# Shaping an antibody against a BrnT family toxin

A histidine at the end of a strand sits where the heavy and light chains of our starting antibody meet. It belongs to the target, a BrnT family toxin from Actinomycetes, and around it lie acidic side chains, loops and a helix bearing both greasy and basic residues. Every structure and binding outcome here is computed, and nothing has been measured.

Target sequence: MRVTDAALKRGYTLEQIEHAVIHHIDEFHDQDDHSLAILVGPTQSGDLLEVGVVFAPDGITIETVVHVMPARPTFLRRLKKR

Starting antibody Fv: VH: QVQLQQSGAELVKPGASVKLSCKASGYTSIILIIYWVKQRPGQGLEWIGEIKLATGGTNFNEKFKSKATLTVDKSSSTAYMQLSSLTSEDSAVYYCTRLFKFNYWGQGTLVTVSA VL: DIQMTQSPASLSVSVGETVTITCRASENLDNELAWYQQKQGKSPQLLVYAASNLKDGVPSRFSGSGSGTQYSLKINSLQSEDFGSYYCQHKDIFSVTFGGGTKLEIK

Co-folded model of the target and the binder:
């Protein structure tokens, strides 16, 4: 699993990103780039991240992490409703 | 390339249990959620629940929480679904699937509950 | 839970006709909606993901459209291999919902 410089710009560690990917609780498609998926999952401390990934040609193996940011407020509100 | 291989057809008596399997093959070192879907003869598709292969974490349709148990064997990349206390209403084809954009479906397992 | 209503429940049409199937949701799906085709005796197959993205290998006579709470699958110039059942599907963090299905029969 490769992680781009753009994905690291907010200072998340590889360990935080990896934990969020392994323990993701939601996934959805990027509407503009069908090879890009968004995984939402926690760091070890419980902070929710949105992790943008590119799958390998098998469509299941994560090849590259291209984006990492805190989970958007709209997602956090949906989670609290449940 | 990637395949979900399901176990063979089952003929079982009411009140019994059955354990169905779904093996992910191809590229197996992955973070994958396996979804289970029920289809009665001539009926639509109904979600039962899901399991994460990497963690064993599960989520269920409330209707099936007491009927289905989902487990995983990470070393073989195999998900299992056990159906308990079988009745004629459980007679169906059961699919395992990845519902995301590189969508894969198992071939289905027919379960027939007959006295 | 999100309710999804798919219509029509069945449709009998001739080869060469154009068909539109609709899926209506009780709340905004944010375009995270898929369409499946299921031929008799076979597993469902993905046609469209994210409302309008055609899966690789699906004929261009299929198209998905819509947003918010209303989505459509259109089949232009129907072919004999297109008969079967069609389902819409949405997934959120807590649940997966399928539409009730549309059985497409060729006259």
């Amino acid at each position: 699993m490769r992680v781009t410089d753009a994905a690291l710009k907010r200072g998340y560690t590889l360990e935080q990103i990896e934990h969020a990917v392994i323990h993701h609780i939601d996934e959805f498609h990027d509407q503009d780039d069908h090879s890009l998926a968004i995984l939402v999952g926690p760091t070890q401390s419980g902070d929710l991240l949105e992790v943008g990934v590119v799958f390998a040609p098998d469509g299941i193996t994560i090849e590259t992490v291209v984006h990492v940011m805190p989970a958007r407020p709209t997602f956090l509100r949906r989670l609290k409703k449940r | 390339q990637v395949q979900l291989q399901q176990s063979g057809a089952e003929l079982v008596k009411p009140g019994a249990s059955v354990k169905l399997s779904c093996k992910a093959s191809g590229y197996t070192s992955i973070i994958l959620i396996i979804y289970w879907v029920k289809q009665r003869p001539g009926q639509g598709l109904e979600w039962i629940g899901e399991i994460k292969l990497a963690t064993g974490g599960t989520n269920f349709n409330e209707k099936f929480k007491s009927k289905a148990t989902l487990t995983v064997d990470k070393s073989s990349s195999t998900a299992y679904m056990q159906l308990s206390s079988l009745t004629s209403e459980d007679s169906a084809v059961y699919y395992c699937t990845r519902l995301f954009k590189f969508n894969y479906w198992g071939q289905g397992t027919l379960v027939t509950v007959s006295a | 839970d999100i309710q999804m209503t798919q219509s029509p429940a069945s449709l009998s049409v001739s080869v060469g006709e154009t068909v539109t199937i609709t899926c209506r949701a009780s709340e905004n799906l944010d375009n995270e909606l898929a369409w499946y085709q299921q031929k008799q005796g076979k597993s469902p197959q993905l046609l469209v993901y994210a409302a309008s993205n055609l899966k690789d290998g699906v004929p261009s006579r299929f198209s998905g459209s819509g947003s918010g709470t209303q989505y459509s699958l259109k089949i232009n110039s129907l072919q004999s291999e297109d008969f079967g059942s069609y389902y819409c599907q949405h997934k959120d963090i807590f649940s997966v919902t399928f539409g009730g299905g549309t059985k497409l029969e060729i006259k």

H: and L: mark the antibody's heavy and light chains, each numbered sequentially, and residues without a prefix are the target's. Each mutant is built on the current lead, the best design so far, and compared with it.

## 1. What does H:F100M do in CDR-H3?

Prediction: Computed binding stays about level, and the starting design remains the lead.

H:Phe100 lies against the strand residues Glu27, Phe28 and His29 and also reaches Ala37 and Phe55. Methionine keeps only the strand contacts, while H:Arg98 gains a hydrogen bond to the Gly59 backbone. A flexible chain seems an adequate substitute for the ring.

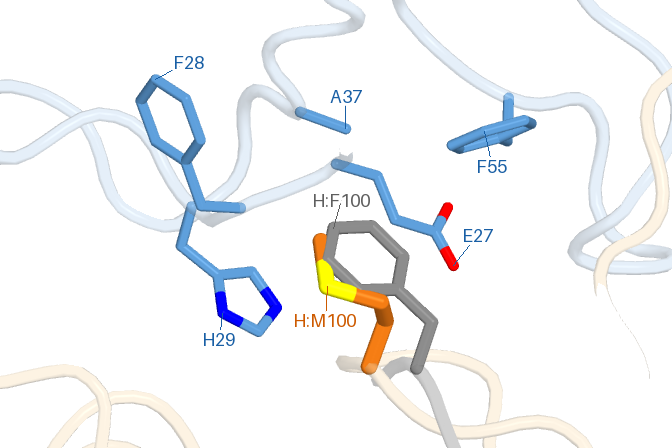
H:F100M near Glu27, Phe28, His29 and Phe55, with the old side chain gray, the new one orange and target residues blue. Here and below, any dashes link polar atoms that lie close in one sampled model; some don't hold up in repeat predictions, and the text doesn't count them.

## 2. How does H:F100I fare at the same position?

Prediction: Affinity is expected to fall, so phenylalanine stays.

Isoleucine touches only Glu27 and His29, although H:Ile33 and L:Lys91 now pack against Glu27 too. It is hydrophobic like methionine, but branches next to the backbone, a shape that may fit this strand less well.

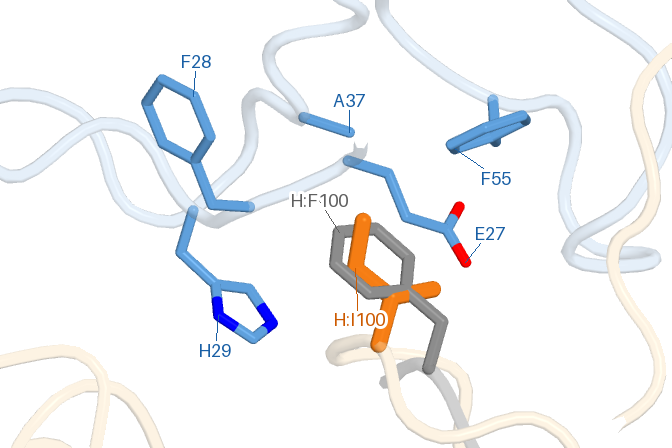
H:F100I beside Glu27, Phe28, His29, Ala37 and Phe55.

## 3. What happens when L:E32R reverses a charge in CDR-L1?

Prediction: Computed binding goes up, and this mutant becomes the lead.

The glutamate packs against Phe28 and His29 and hydrogen-bonds to the latter. Arginine gives up His29, keeps Phe28 and forms a salt bridge with Asp26, which L:Lys91 releases. A positive charge plausibly suits this acidic strand, even with the like-charged Arg78 close by. Elsewhere, L:Glu27 pairs with Lys81, and H:Lys52 bonds to the His24 backbone.

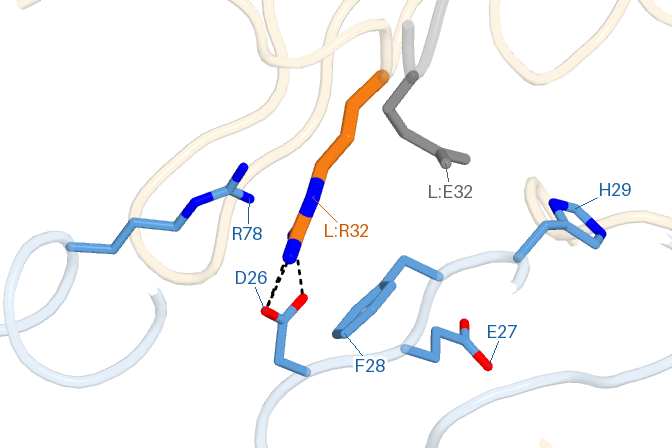
L:E32R among Asp26, Phe28, His29 and Arg78.

## 4. What if L:D30N removes a nearby charge?

Prediction: The model finds this mutant about as likely to bind, and it is set aside.

L:Asp30 forms a salt bridge with Arg78 on the helix, whereas neutral asparagine only grazes Arg78 and Gln31. The pairing of L:Glu27 with Lys81 also disappears. These bridges may be worth little because water competes well for surface charges.

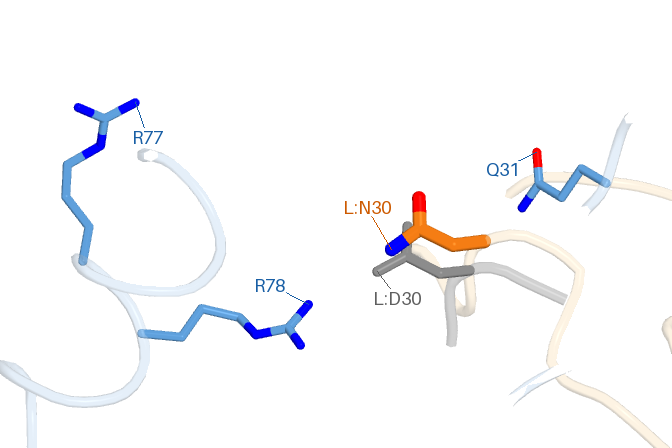
L:D30N with Gln31, Arg77 and Arg78.

## 5. What does L:F94Y do in CDR-L3?

Prediction: There is no clear change in computed binding, and the lead keeps phenylalanine.

L:Phe94 rests against Arg82 at the target's C-terminus. Tyrosine holds that contact, packs on Leu79 and hydrogen-bonds to its backbone. The new bond may merely repay the cost of taking a hydroxyl out of water.

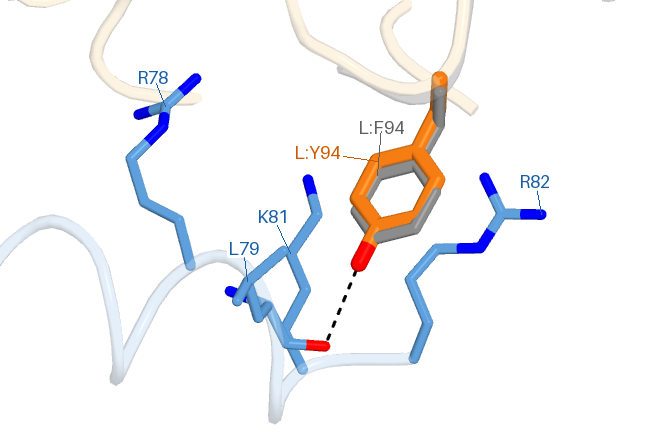
L:F94Y alongside Leu79, Lys81 and Arg82.

## 6. How does H:K52N play out in CDR-H2?

Prediction: The mutation is expected to enhance affinity and is carried forward.

Lysine bonds to the backbone of His24, while the shorter asparagine bonds to that of Ile22. H:Thr55 now packs against Ile22 and His23, suggesting that a compact side chain lets the loop settle closer. Further away, L:Asp92 gains a salt bridge with Arg78, H:Ile31 leaves Phe55, and H:Phe100 loses Phe28 and Ala37.

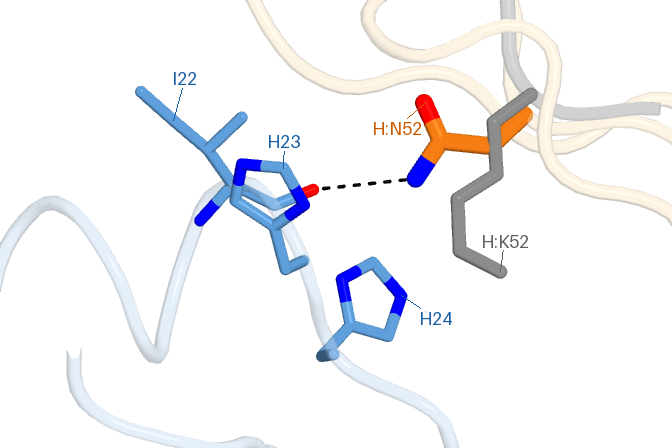
H:K52N next to Ile22, His23 and His24.

## 7. What do H:F100N and L:I93V do together?

Prediction: By the model, this double mutant is more likely to bind, and it takes over as lead.

H:Phe100 by now packs only on Glu27. Asparagine hydrogen-bonds to that residue and touches His29, offering a polar partner to a polar surface. In CDR-L3, the smaller valine loses Arg78 but keeps isoleucine's contacts with Ile25, Asp26, Phe75 and Leu79.

New hydrogen bonds also link L:Asn31 to Gln31 and L:Lys91 to the Glu27 backbone. Neither mutation is tried alone, so the credit cannot be divided.

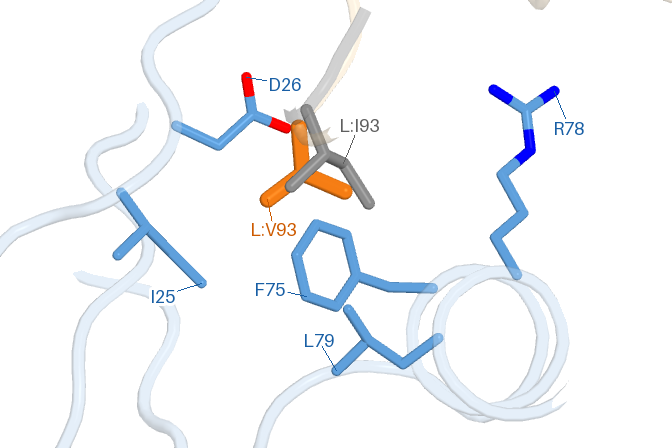
L:I93V with Ile25, Asp26, Phe75, Arg78 and Leu79.

## 8. What comes of pairing H:I33T with H:N100F?

Prediction: Computed binding goes down, and neither mutation is kept.

In CDR-H1, threonine replaces isoleucine's packing on His24 with a hydrogen bond. The restored phenylalanine makes the opposite trade, packing on Glu27 where asparagine bonded to it. H:Arg98 and H:Lys101 also lose their bonds to the backbones of Gly59 and His34. Either mutation could be responsible.

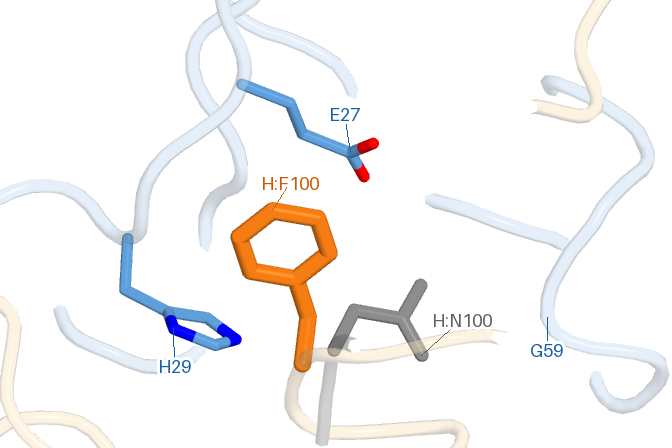
H:N100F near Glu27, His29 and Gly59.

## 9. What does L:N53S change in CDR-L2?

Prediction: Affinity is expected to hold steady, and the lead is unchanged.

L:Asn53 hydrogen-bonds to His34, packs against it and also bonds to the Gln31 backbone. Serine preserves both His34 interactions but drops the backbone bond, which therefore looks dispensable.

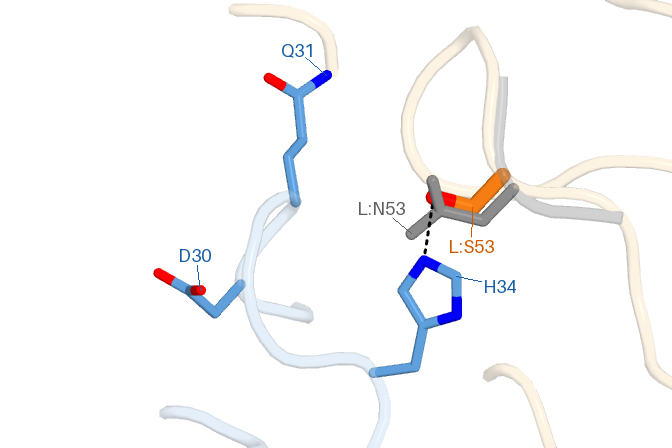
L:N53S beside Asp30, Gln31 and His34.

## 10. How does L:F94Y behave in the current lead?

Prediction: Predicted affinity decreases sharply, so phenylalanine stays.

The ring of L:Phe94 now lies against Arg78, Leu79 and Arg82. Tyrosine loses Arg78 and lacks the backbone bond it made in mutant 5, and H:Ile31 slips off Ile22. The hydroxyl may now go uncompensated, though the contacts hardly explain so large a drop. A mutation that is neutral in one background need not be neutral in another.

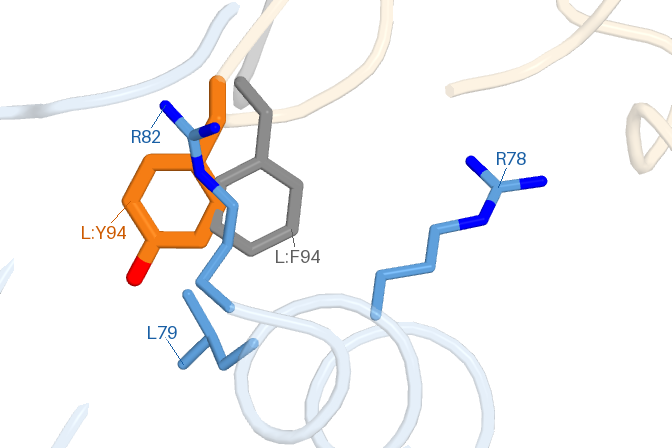
L:F94Y against Arg78, Leu79 and Arg82.

## 11. What follows from combining H:F102S and L:N31G?

Prediction: This mutant is less likely to bind, by the model, and is not adopted.

H:Phe102 in CDR-H3 covers Phe55 and Gly59, but serine only brushes Asp58 and Gly59. Glycine, having no side chain, gives up L:Asn31's hydrogen bond and packing with Gln31. The Gly59 backbone also swaps H:Arg98 for H:Asn100 as its partner. Both mutations strip away contact, and their costs cannot be separated.

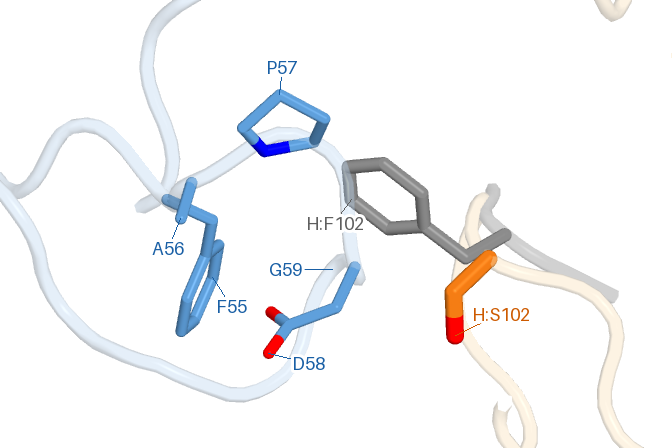
H:F102S by Phe55, Asp58 and Gly59.

## 12. What does H:R98L do at the base of CDR-H3?

Prediction: Computed binding drops steeply, and the lead retains arginine.

H:Arg98 joins two parts of the site, with a salt bridge to Glu27 and a hydrogen bond to the Gly59 backbone. Leucine can form neither and packs on Ile60 instead. H:Asn100 loses its own bond to Glu27, so the arginine may also organize its neighbors.

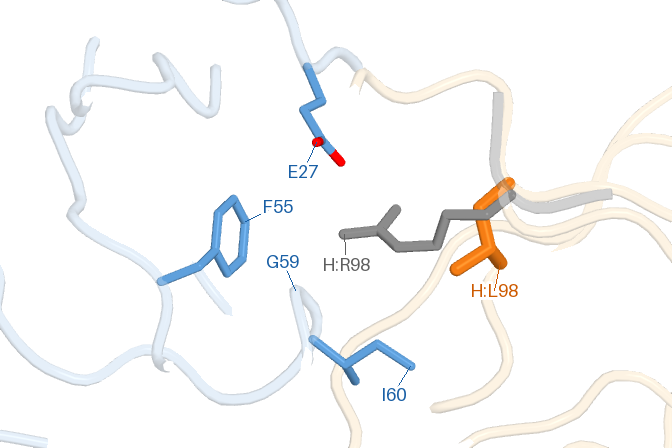
H:R98L among Glu27, Phe55, Gly59 and Ile60.

## 13. And what does H:R98T do there?

Prediction: Threonine is expected to reduce affinity greatly, and it too is discarded.

It makes no consistent contact with the target, and H:Tyr27 comes away from Asp58. With both a greasy and a small polar replacement faring badly, arginine's reach and charge are probably what count.

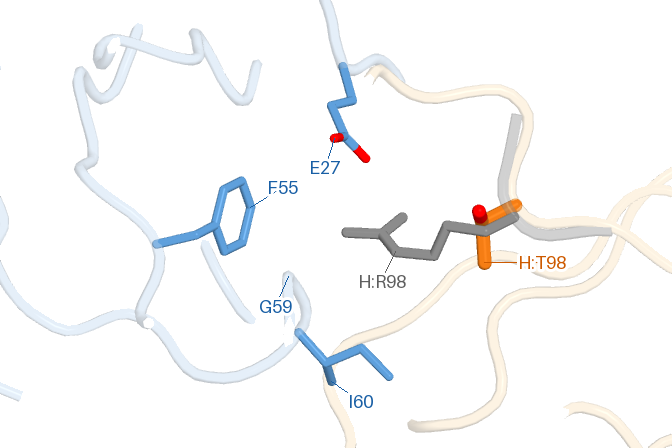
H:R98T with Glu27, Phe55, Gly59 and Ile60.

## 14. What if L:N28Q lengthens a CDR-L1 side chain?

Prediction: Computed binding is essentially unchanged, as is the lead.

Asparagine and glutamine both just skim Arg78. At this rim of the interface, an extra methylene apparently finds nothing to grip.

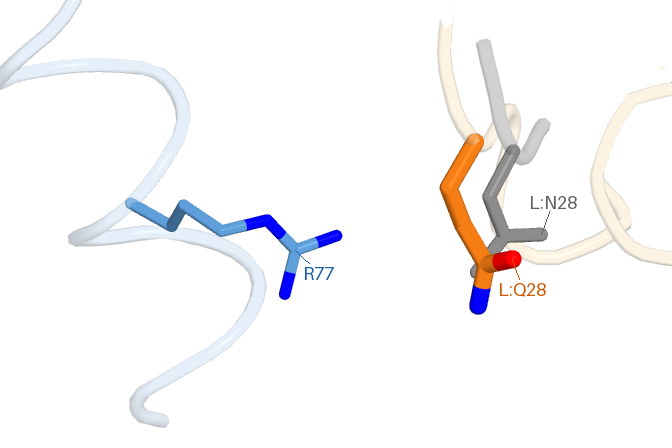
L:N28Q in the vicinity of Arg77.

## 15. How do H:I33T and L:N53S fare as a pair?

Prediction: Predicted affinity decreases, and the pair is left behind.

Threonine again trades packing on His24 for a hydrogen bond, and serine again keeps His34 while losing the Gln31 backbone. Despite a few new light-chain contacts, H:Arg98, H:Asn100 and H:Lys101 each lose a hydrogen bond. Since L:N53S alone is neutral in this lead, H:I33T is the likelier cause.

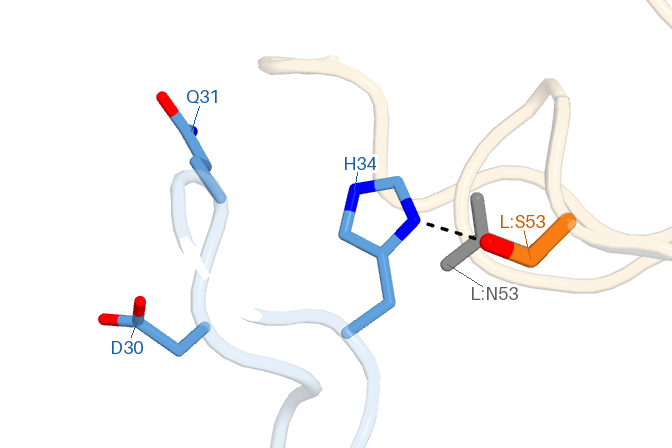
L:N53S near Asp30, Gln31 and His34.

## 16. What happens when H:N52Y puts a ring in CDR-H2?

Prediction: The model makes this mutant far less likely to bind, so asparagine remains.

Tyrosine packs on His24 and forfeits asparagine's bond to the Ile22 backbone. H:Ile31 and H:Thr55 both lose Ile22, and Ile25 passes from L:Val93 to L:Phe94. As the comparison with lysine suggested, a larger side chain may hold this loop away from the target.

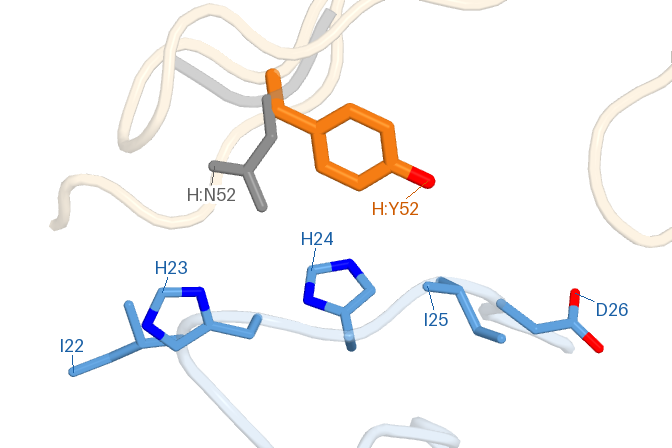
H:N52Y beside Ile22, His23, His24 and Ile25.

## 17. What does H:I33E do in CDR-H1?

Prediction: Computed binding falls, and isoleucine is retained.

Glutamate still packs on His24 and adds a hydrogen bond to it, but brings a negative charge close to Glu27. H:Asn100 loses its bond to Glu27, and neighboring CDR-H1 contacts shift. Repulsion may contribute, although the results with uncharged threonine hint at a broader preference for a nonpolar residue.

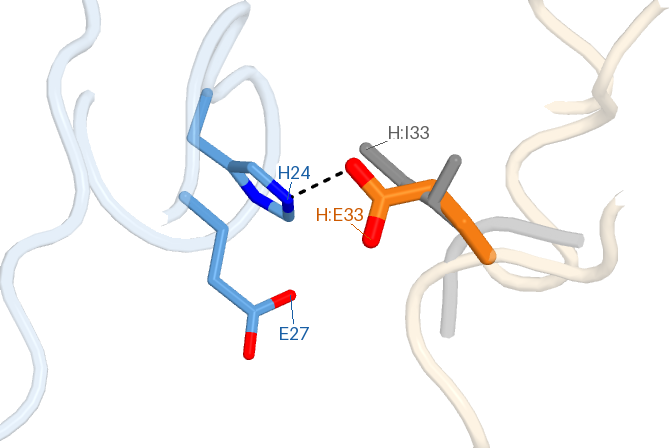
H:I33E with His24 and Glu27.

## What this target wants from a binder

The best design overall is mutant 7, which carries H:K52N, H:F100N, L:E32R and L:I93V. Its predicted binding is far better than the starting antibody's, and its interface is modelled with confidence.

Final sequences: VH: QVQLQQSGAELVKPGASVKLSCKASGYTSIILIIYWVKQRPGQGLEWIGEINLATGGTNFNEKFKSKATLTVDKSSSTAYMQLSSLTSEDSAVYYCTRLNKFNYWGQGTLVTVSA VL: DIQMTQSPASLSVSVGETVTITCRASENLDNRLAWYQQKQGKSPQLLVYAASNLKDGVPSRFSGSGSGTQYSLKINSLQSEDFGSYYCQHKDVFSVTFGGGTKLEIK

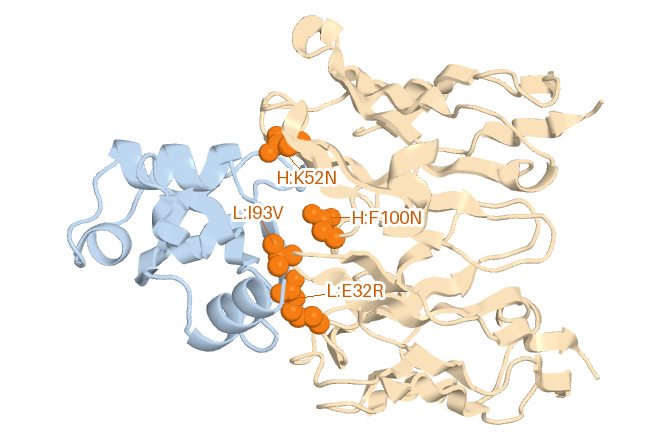
The final complex, with the target pale blue, the antibody pale orange and the side chains that differ from the start as orange spheres.

The predictions favor long, positive side chains facing the acidic strand: H:Arg98 for Glu27 and the Gly59 backbone, and L:Arg32 for Asp26. They also favor a compact hydrogen-bonding residue at H:52, near the Ile22 backbone, and nonpolar packing from H:Ile33 on His24 and L:Phe94 on the C-terminal helix.

With support only from double mutants, they lean toward asparagine at H:100, valine at L:93, phenylalanine at H:102 and asparagine at L:31. Positions L:28, L:30 and L:53 appear tolerant of conservative swaps.

The models argue against replacing H:Arg98, placing a bulky ring at H:52 or isoleucine at H:100, making H:33 polar or acidic, and adding a hydroxyl to L:Phe94 in the final design.